# Changing an antibody Fv against a DUF4406 domain-containing protein

The target was a DUF4406 domain-containing protein: MKKAMLSQPMAGKTDEEIVATREKAIKVLEEKGYEVVNTLFTDEWYSTDAMKERGVVQIPLCFLAKSLENMSLCHAAYFCKGWENARGCKIEHDAAVAYGLDIIYEEA

The starting Fv, numbered sequentially along each chain (H: marks heavy, L: light, and target residues have no prefix): VH: QVQLQQWGAGLLKPSETLSLTCAVYGGSDSDYLWSWIRQPPGKGLEWIGEILYFMNRKYNPSLKSRVTMSVDTSKNQFSLKVSSVTAADTAVYFCARLDFRNLEDEVWGKGTTVTVSS VL: QSVLTQPPSASGTPGQRVSISCSGSSSNIGARKVWWYQQLPGTAPKLLIFLSNQRPSGVPDRFSGSKSGTSASLAISGLRSEDEADYYCAAFDTSLNAKVFGTGTKVTVL

All structures and binding effects below were predicted by computer, not measured.

## H:D31Y + H:E50H

The first variant changed H:Asp31 in CDR-H1, which grazed the target's Val57, Ile59 and Pro60, and H:Glu50 in CDR-H2, which hydrogen-bonded to Thr48. The predicted consequence was far weaker binding, so the starting Fv remained the working design.

The variant could not be placed reliably on the target. Histidine may have failed to preserve the bond to Thr48, or tyrosine may have been too bulky.

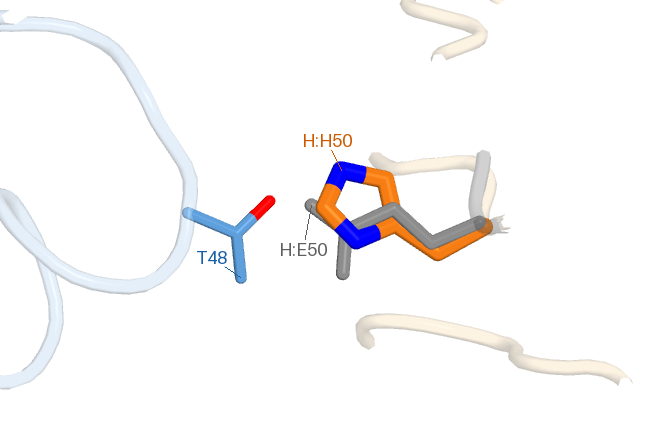
H:E50H is laid onto the earlier pose beside Thr48, with the old side chain gray, the new one orange and the target blue. Each close-up shows one of several predicted models, with close polar atoms joined by dashes; the text follows the consensus of the predictions, so the two can differ.

## H:D31G + H:F100P

Here H:Asp31 became glycine, while proline replaced H:Phe100, a CDR-H3 residue nestled against Thr48, Met51, Lys52 and Ile59. Relative to the working design, predicted binding was much weakened.

No dependable complex emerged. Losing a large aromatic contact is a plausible cause, although glycine and proline can each also reshape a loop.

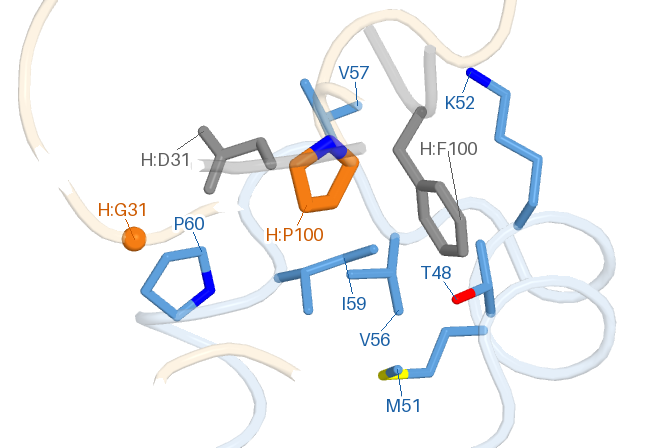
H:D31G + H:F100P are shown with Thr48, Met51, Lys52, Val57, Ile59 and Pro60.

## L:K33N

In CDR-L1, asparagine replaced L:Lys33, which lay against Glu53 and hydrogen-bonded to it through its own backbone. The Fv's modelled grip loosened, and the change was dropped.

The new contacts were uncertain. Asparagine is shorter than lysine and uncharged, so it probably complemented the acidic Glu53 less well.

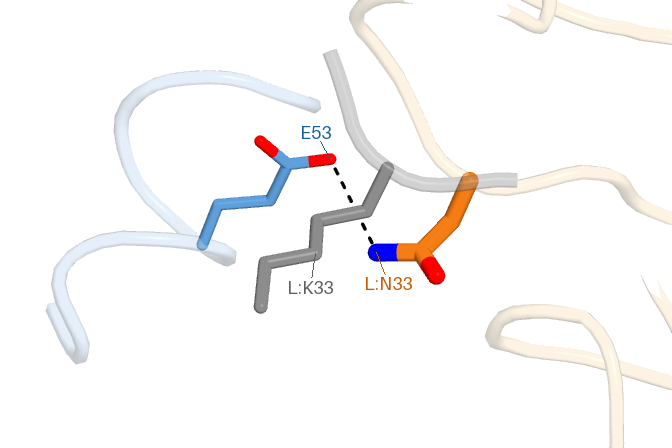
L:K33N is shown beside Glu53.

## L:R32Q + L:K33L

The same lysine beside Glu53 became leucine, and glutamine replaced L:Arg32, which formed a salt bridge with Glu44 and touched Ala50. This pair was predicted to make binding far worse.

The model found no trustworthy arrangement for the complex. Removing neighboring positive charges from a loop facing acidic residues is a likely reason, though each change's share is unknown.

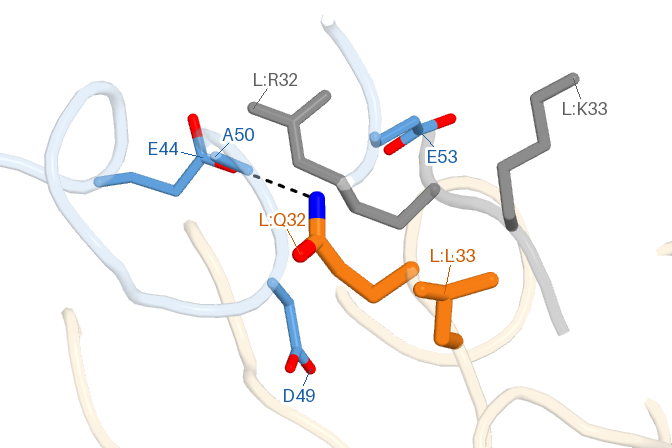
L:R32Q + L:K33L are shown with Glu44, Asp49, Ala50 and Glu53.

## H:D31N

H:Asp31, at the fringe of Val57, Ile59 and Pro60, was next changed alone, to asparagine. The prediction was improved binding, and this variant became the working design.

H:Asn31 hydrogen-bonded to the backbone of Ile59. Asparagine is about the size of aspartate but can donate a hydrogen bond, which probably explains the benefit. Elsewhere, H:Leu52 reached Thr48 and L:Arg32 gained a salt bridge with Glu53, while H:Asn56 lost its bond to the Tyr46 backbone and H:Lys58 and L:Phe92 eased away from Ser47.

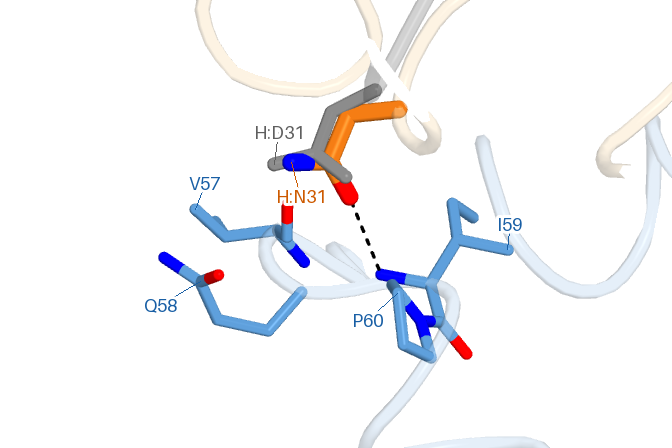
H:D31N is shown with Val57, Gln58, Ile59 and Pro60.

## H:R57E + H:F100Y

This variant reversed the charge of H:Arg57, the CDR-H2 salt-bridge partner of Asp15, and added a hydroxyl to H:Phe100, among Thr48, Met51, Lys52 and Ile59. The predicted grip loosened greatly, and neither change was kept.

There was no reliable structure to inspect. Glutamate could have repelled Asp15, and the hydroxyl could have fitted poorly in a largely nonpolar site.

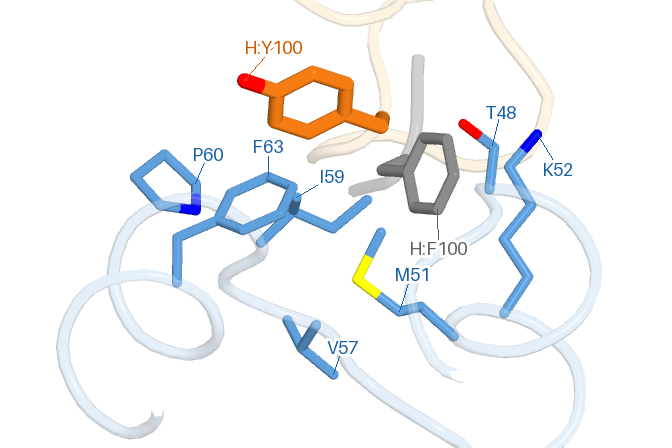
H:F100Y is shown among target residues including Thr48, Met51, Lys52 and Ile59.

## H:K58R

Arginine replaced H:Lys58, a CDR-H2 residue that only brushed Ser47. Binding was predicted to hold about level, so the working design kept lysine.

H:Arg58 rested against Ser47 and hydrogen-bonded to the Tyr46 backbone, and H:Asn56 gained contact with Phe63. These additions brought no clear benefit, perhaps because polar groups give up bonds to water in order to bond to each other.

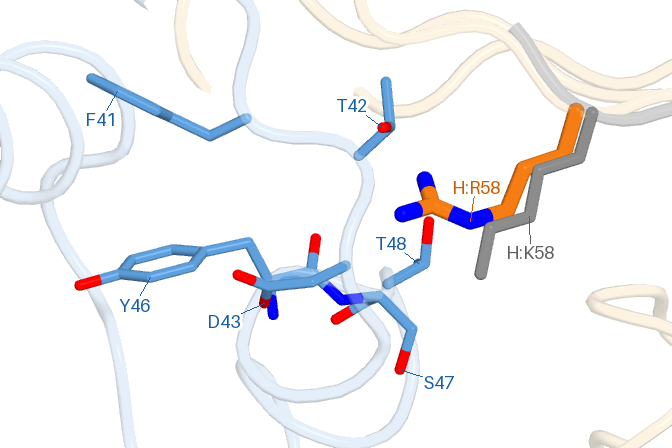
H:K58R is shown with Tyr46, Ser47 and nearby target residues.

## L:A31R

L:Ala31 in CDR-L1, in marginal contact with Glu53, became arginine. Computed binding was essentially unchanged from the working design, and alanine stayed.

Arginine engaged Glu53 no more than alanine had. Simply adding a positive charge near an acidic surface was apparently not enough.

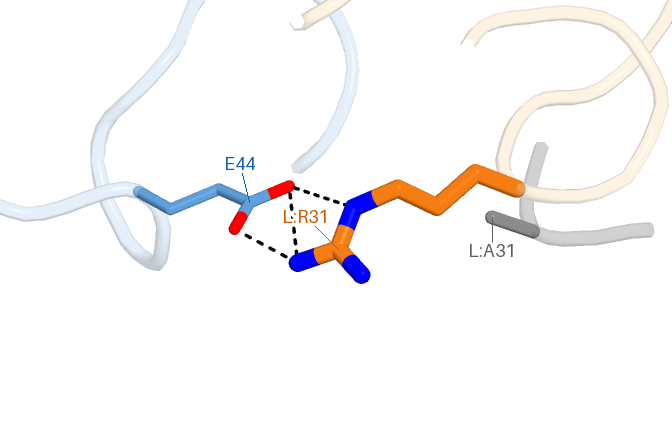
L:A31R is shown with Glu44.

## H:R101K

In CDR-H3, lysine replaced H:Arg101, which leaned on Val57. The modelled grip stayed much as it was, and the change was not adopted.

Lysine met Val57 too, while H:Asn56 picked up Phe63. Both side chains offer a long hydrocarbon stem, which may be all that valine needed.

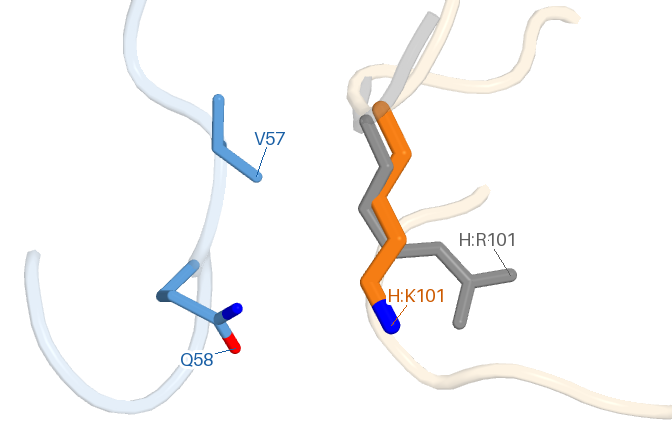
H:R101K is shown with Val57 and Gln58.

## H:N31F + H:Y53F

Phenylalanine replaced both H:Asn31, which bonded to the Ile59 backbone, and H:Tyr53 in CDR-H2, which covered Ile59, Pro60 and Phe63. Predicted binding worsened, and the pair was set aside.

H:Phe31 touched Pro60, but its ring could not supply the hydrogen bond. H:Phe53 had no lasting target contact, and L:Arg32 lost touch with Asp49. Either removed polar group may have helped position the heavy-chain loops on this hydrophobic patch.

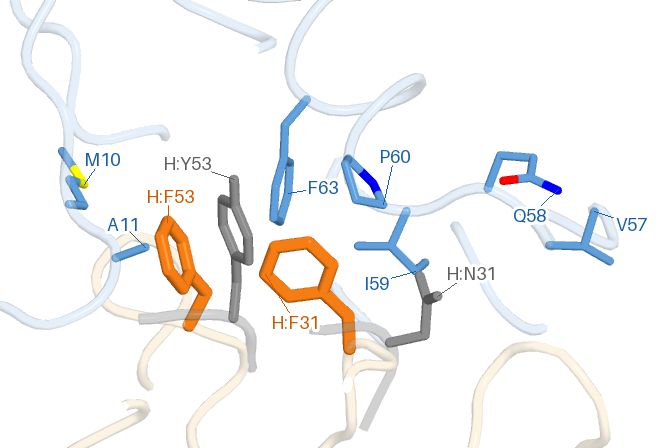
H:N31F + H:Y53F are shown with target residues including Ile59, Pro60 and Phe63.

## H:N56W

H:Asn56 in CDR-H2, then lying against Phe41, became tryptophan. The prediction put this variant about even with the working design, which was retained.

The larger side chain spanned Phe41, Tyr46, Ser47 and Thr48, but H:Tyr53 lost Pro60 and Phe63. Contact gained at one position seems to have been paid for at another in the same loop.

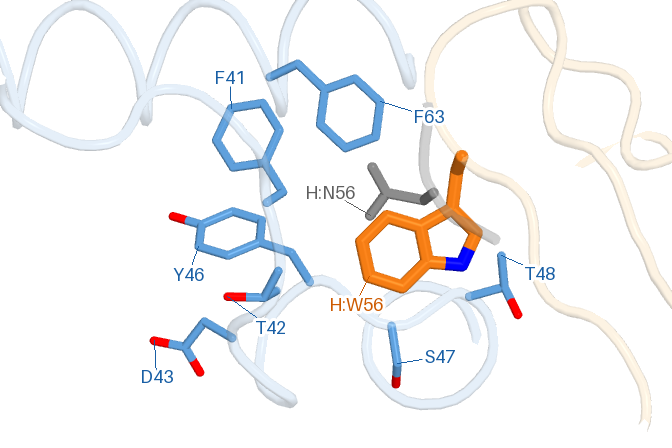
H:N56W is shown with Phe41, Tyr46, Ser47, Thr48 and their neighbors.

## L:K33Q + L:L51H

Both changes involved partners of Glu53: L:Lys33, with its packing and backbone hydrogen bond, and L:Leu51, which touched it from CDR-L2. The Fv's predicted hold slackened, so both original residues stayed.

L:Gln33 only skimmed Glu53, and L:His51 made no consistent contact. L:Arg32 gained a salt bridge with Asp49 but left Ala50, and H:Met55 left Met10. Weaker engagement of Glu53 is the likely cause, in keeping with the earlier replacements of this lysine.

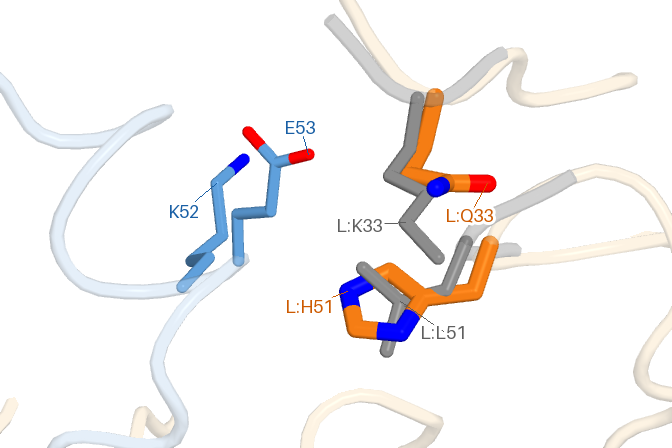
L:K33Q + L:L51H are shown with Lys52 and Glu53.

## H:N56R + H:R101F

Arginine replaced H:Asn56 beside Phe41, and phenylalanine replaced H:Arg101 beside Val57. The computed effect was a large loss of binding, and the working design stood.

The binding geometry was too uncertain to explain why. Each position had tolerated a different substitution, but that tolerance did not extend to this combination.

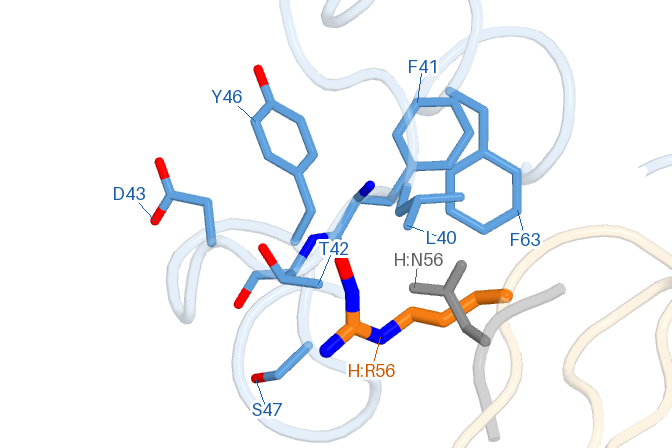
H:N56R is shown with target residues including Phe41, Thr42, Tyr46 and Phe63.

## H:S30E + H:L33T

In CDR-H1, glutamate replaced H:Ser30, which touched Pro60, and threonine replaced H:Leu33, which touched Thr48. Predicted binding was greatly improved, and both changes entered the working design.

H:Glu30 kept the Pro60 contact and formed a salt bridge with Arg87, while the smaller H:Thr33 just grazed Thr48 and Ile59. New hydrogen bonds joined H:Asn31 to Gln58 and H:Glu50 to the Thr48 backbone. H:Leu52 traded Ile59 for Ser47, H:Met55 lost Met10, and L:Arg32 lost Asp49.

The salt bridge is an appealing explanation, but a smaller residue near Thr48 may also have let the loops settle. Neither change was tested alone.

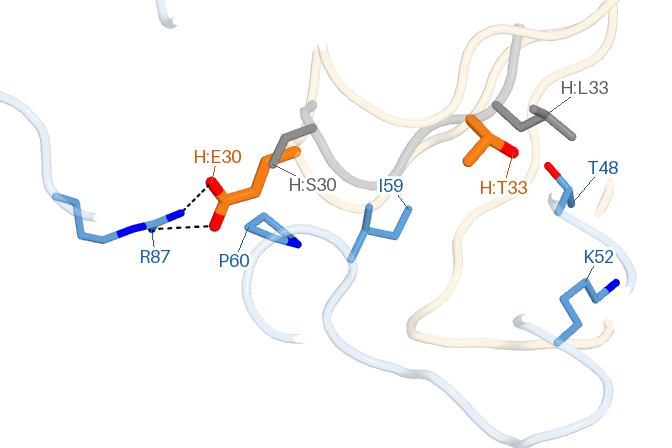
H:S30E + H:L33T are shown with Thr48, Lys52, Ile59, Pro60 and Arg87.

## H:K58S + L:R32L

By now H:Lys58 touched Ser47 and hydrogen-bonded to the backbones of Thr42, Asp43 and Tyr46. L:Arg32 formed salt bridges with Glu44 and Glu53 and lay against Trp45 and Ala50. Changing them to serine and leucine, respectively, loosened the modelled grip, and the variant was discarded.

Serine made no stable contact, and leucine retained only Ala50. Contacts from H:Leu52 to Met51, H:Met55 to Leu40 and H:Asn56 to the Tyr46 backbone also disappeared. The replacements probably lacked the reach and charge to sustain this polar network.

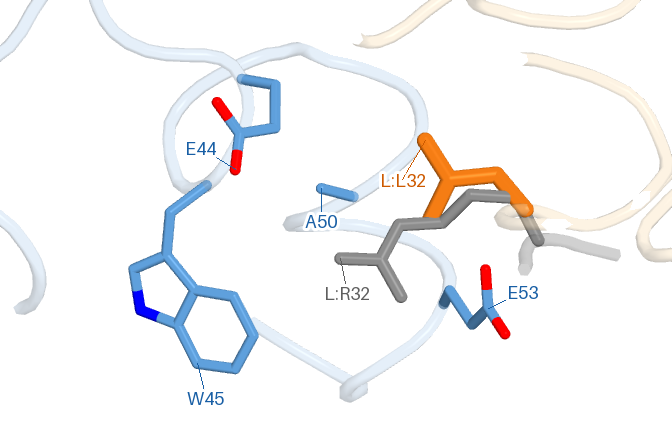
L:R32L is shown with Glu44, Trp45, Ala50 and Glu53.

## H:F54Y + L:N97L

Tyrosine replaced H:Phe54 in CDR-H2, which sat on Met10 and Ala11. Leucine replaced L:Asn97 in CDR-L3, which bonded to the backbones of Thr42 and Glu44. Binding was expected to stay about the same, and the pair was not carried forward.

Tyrosine kept the same partners, while leucine exchanged hydrogen bonds for packing against Asp43 and Glu44. H:Met55 gained Val19, H:Leu52 lost Thr48, and H:Lys58 lost its bond to Asp43. The gains and losses may have roughly cancelled.

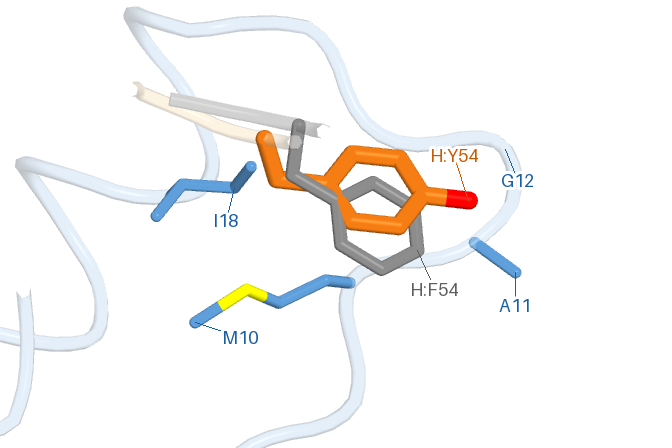
H:F54Y is shown with Met10, Ala11, Gly12 and Ile18.

## H:W34D + H:L52V

Aspartate replaced H:Trp34, a CDR-H1 residue with no persistent target contact. Valine replaced H:Leu52 in CDR-H2, which touched Ser47, Thr48, Met51 and Phe63. Predicted binding improved relative to the working design, and both changes were kept.

H:Val52 retained Met51 and Phe63, while H:Asp34 stayed out of the interface. H:Thr33 settled against Thr48 and L:Leu51 reached Lys52, although H:Glu50 came near the like-charged Asp49 and H:Asn56 lost its bond to the Tyr46 backbone.

These contacts do not clearly explain the gain, which may reflect a shift in the loops. A tryptophan at this position usually points into the antibody's core, so aspartate could carry a folding cost.

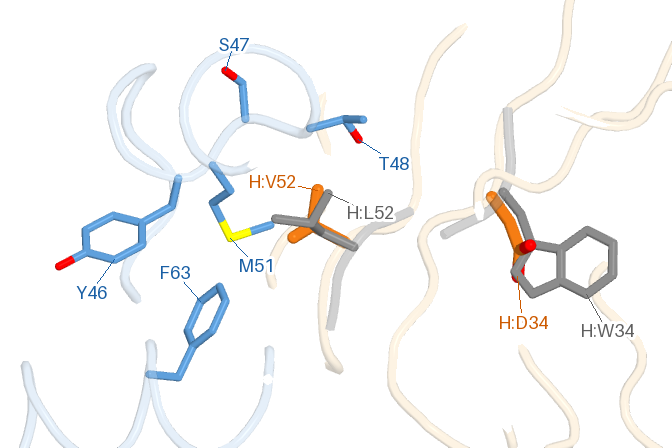
H:W34D + H:L52V are shown with Tyr46, Ser47, Thr48, Met51 and Phe63.

## The resulting design

The best design overall carried H:S30E + H:D31N + H:L33T + H:W34D + H:L52V. It was predicted to bind far better than the starting Fv, and its interface was modelled with confidence.

Its sequence: VH: QVQLQQWGAGLLKPSETLSLTCAVYGGSDENYTDSWIRQPPGKGLEWIGEIVYFMNRKYNPSLKSRVTMSVDTSKNQFSLKVSSVTAADTAVYFCARLDFRNLEDEVWGKGTTVTVSS VL: QSVLTQPPSASGTPGQRVSISCSGSSSNIGARKVWWYQQLPGTAPKLLIFLSNQRPSGVPDRFSGSKSGTSASLAISGLRSEDEADYYCAAFDTSLNAKVFGTGTKVTVL

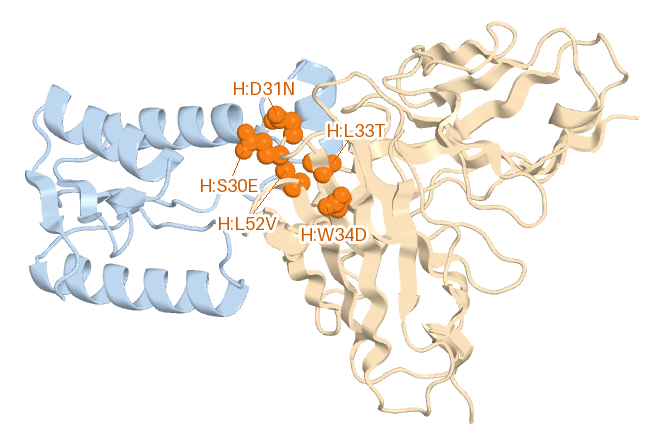
The final complex is shown with the target pale blue, the binder pale orange and the side chains that differ from the start as orange spheres.

## What this target wants from a binder

The predictions favored a nonpolar center: H:Phe100 against Thr48, Met51, Lys52, Val56 and Ile59, H:Tyr53 over Ile59, Pro60 and Phe63, and H:Val52 on Met51 and Phe63. Smaller side chains at H:33 and H:52 both appeared in improved variants, though each came with another change.

Around that center, they favored polar side chains with specific partners. The clearest case was H:Asn31, a small, neutral hydrogen-bond donor for the Ile59 backbone. The best design also paired H:Glu30 with Arg87, H:Arg57 with Asp15, H:Thr33 and H:Glu50 with Thr48, and H:Lys58 with the backbones of Thr42 and Tyr46. On the light chain, long, positive side chains at L:32 and L:33 suited the acidic surface around Glu44 and Glu53.

The predictions argued against neutral replacements for L:Lys33. With less certainty, because the changes came in pairs, they also disfavored replacing H:Phe100, H:Glu50 or L:Arg32, reversing the charge of H:Arg57, shortening H:Lys58, putting an aromatic ring at H:31, and combining H:N56R + H:R101F. Extra bulk at H:56 or an unpaired charge at L:31 brought no predicted gain in binding.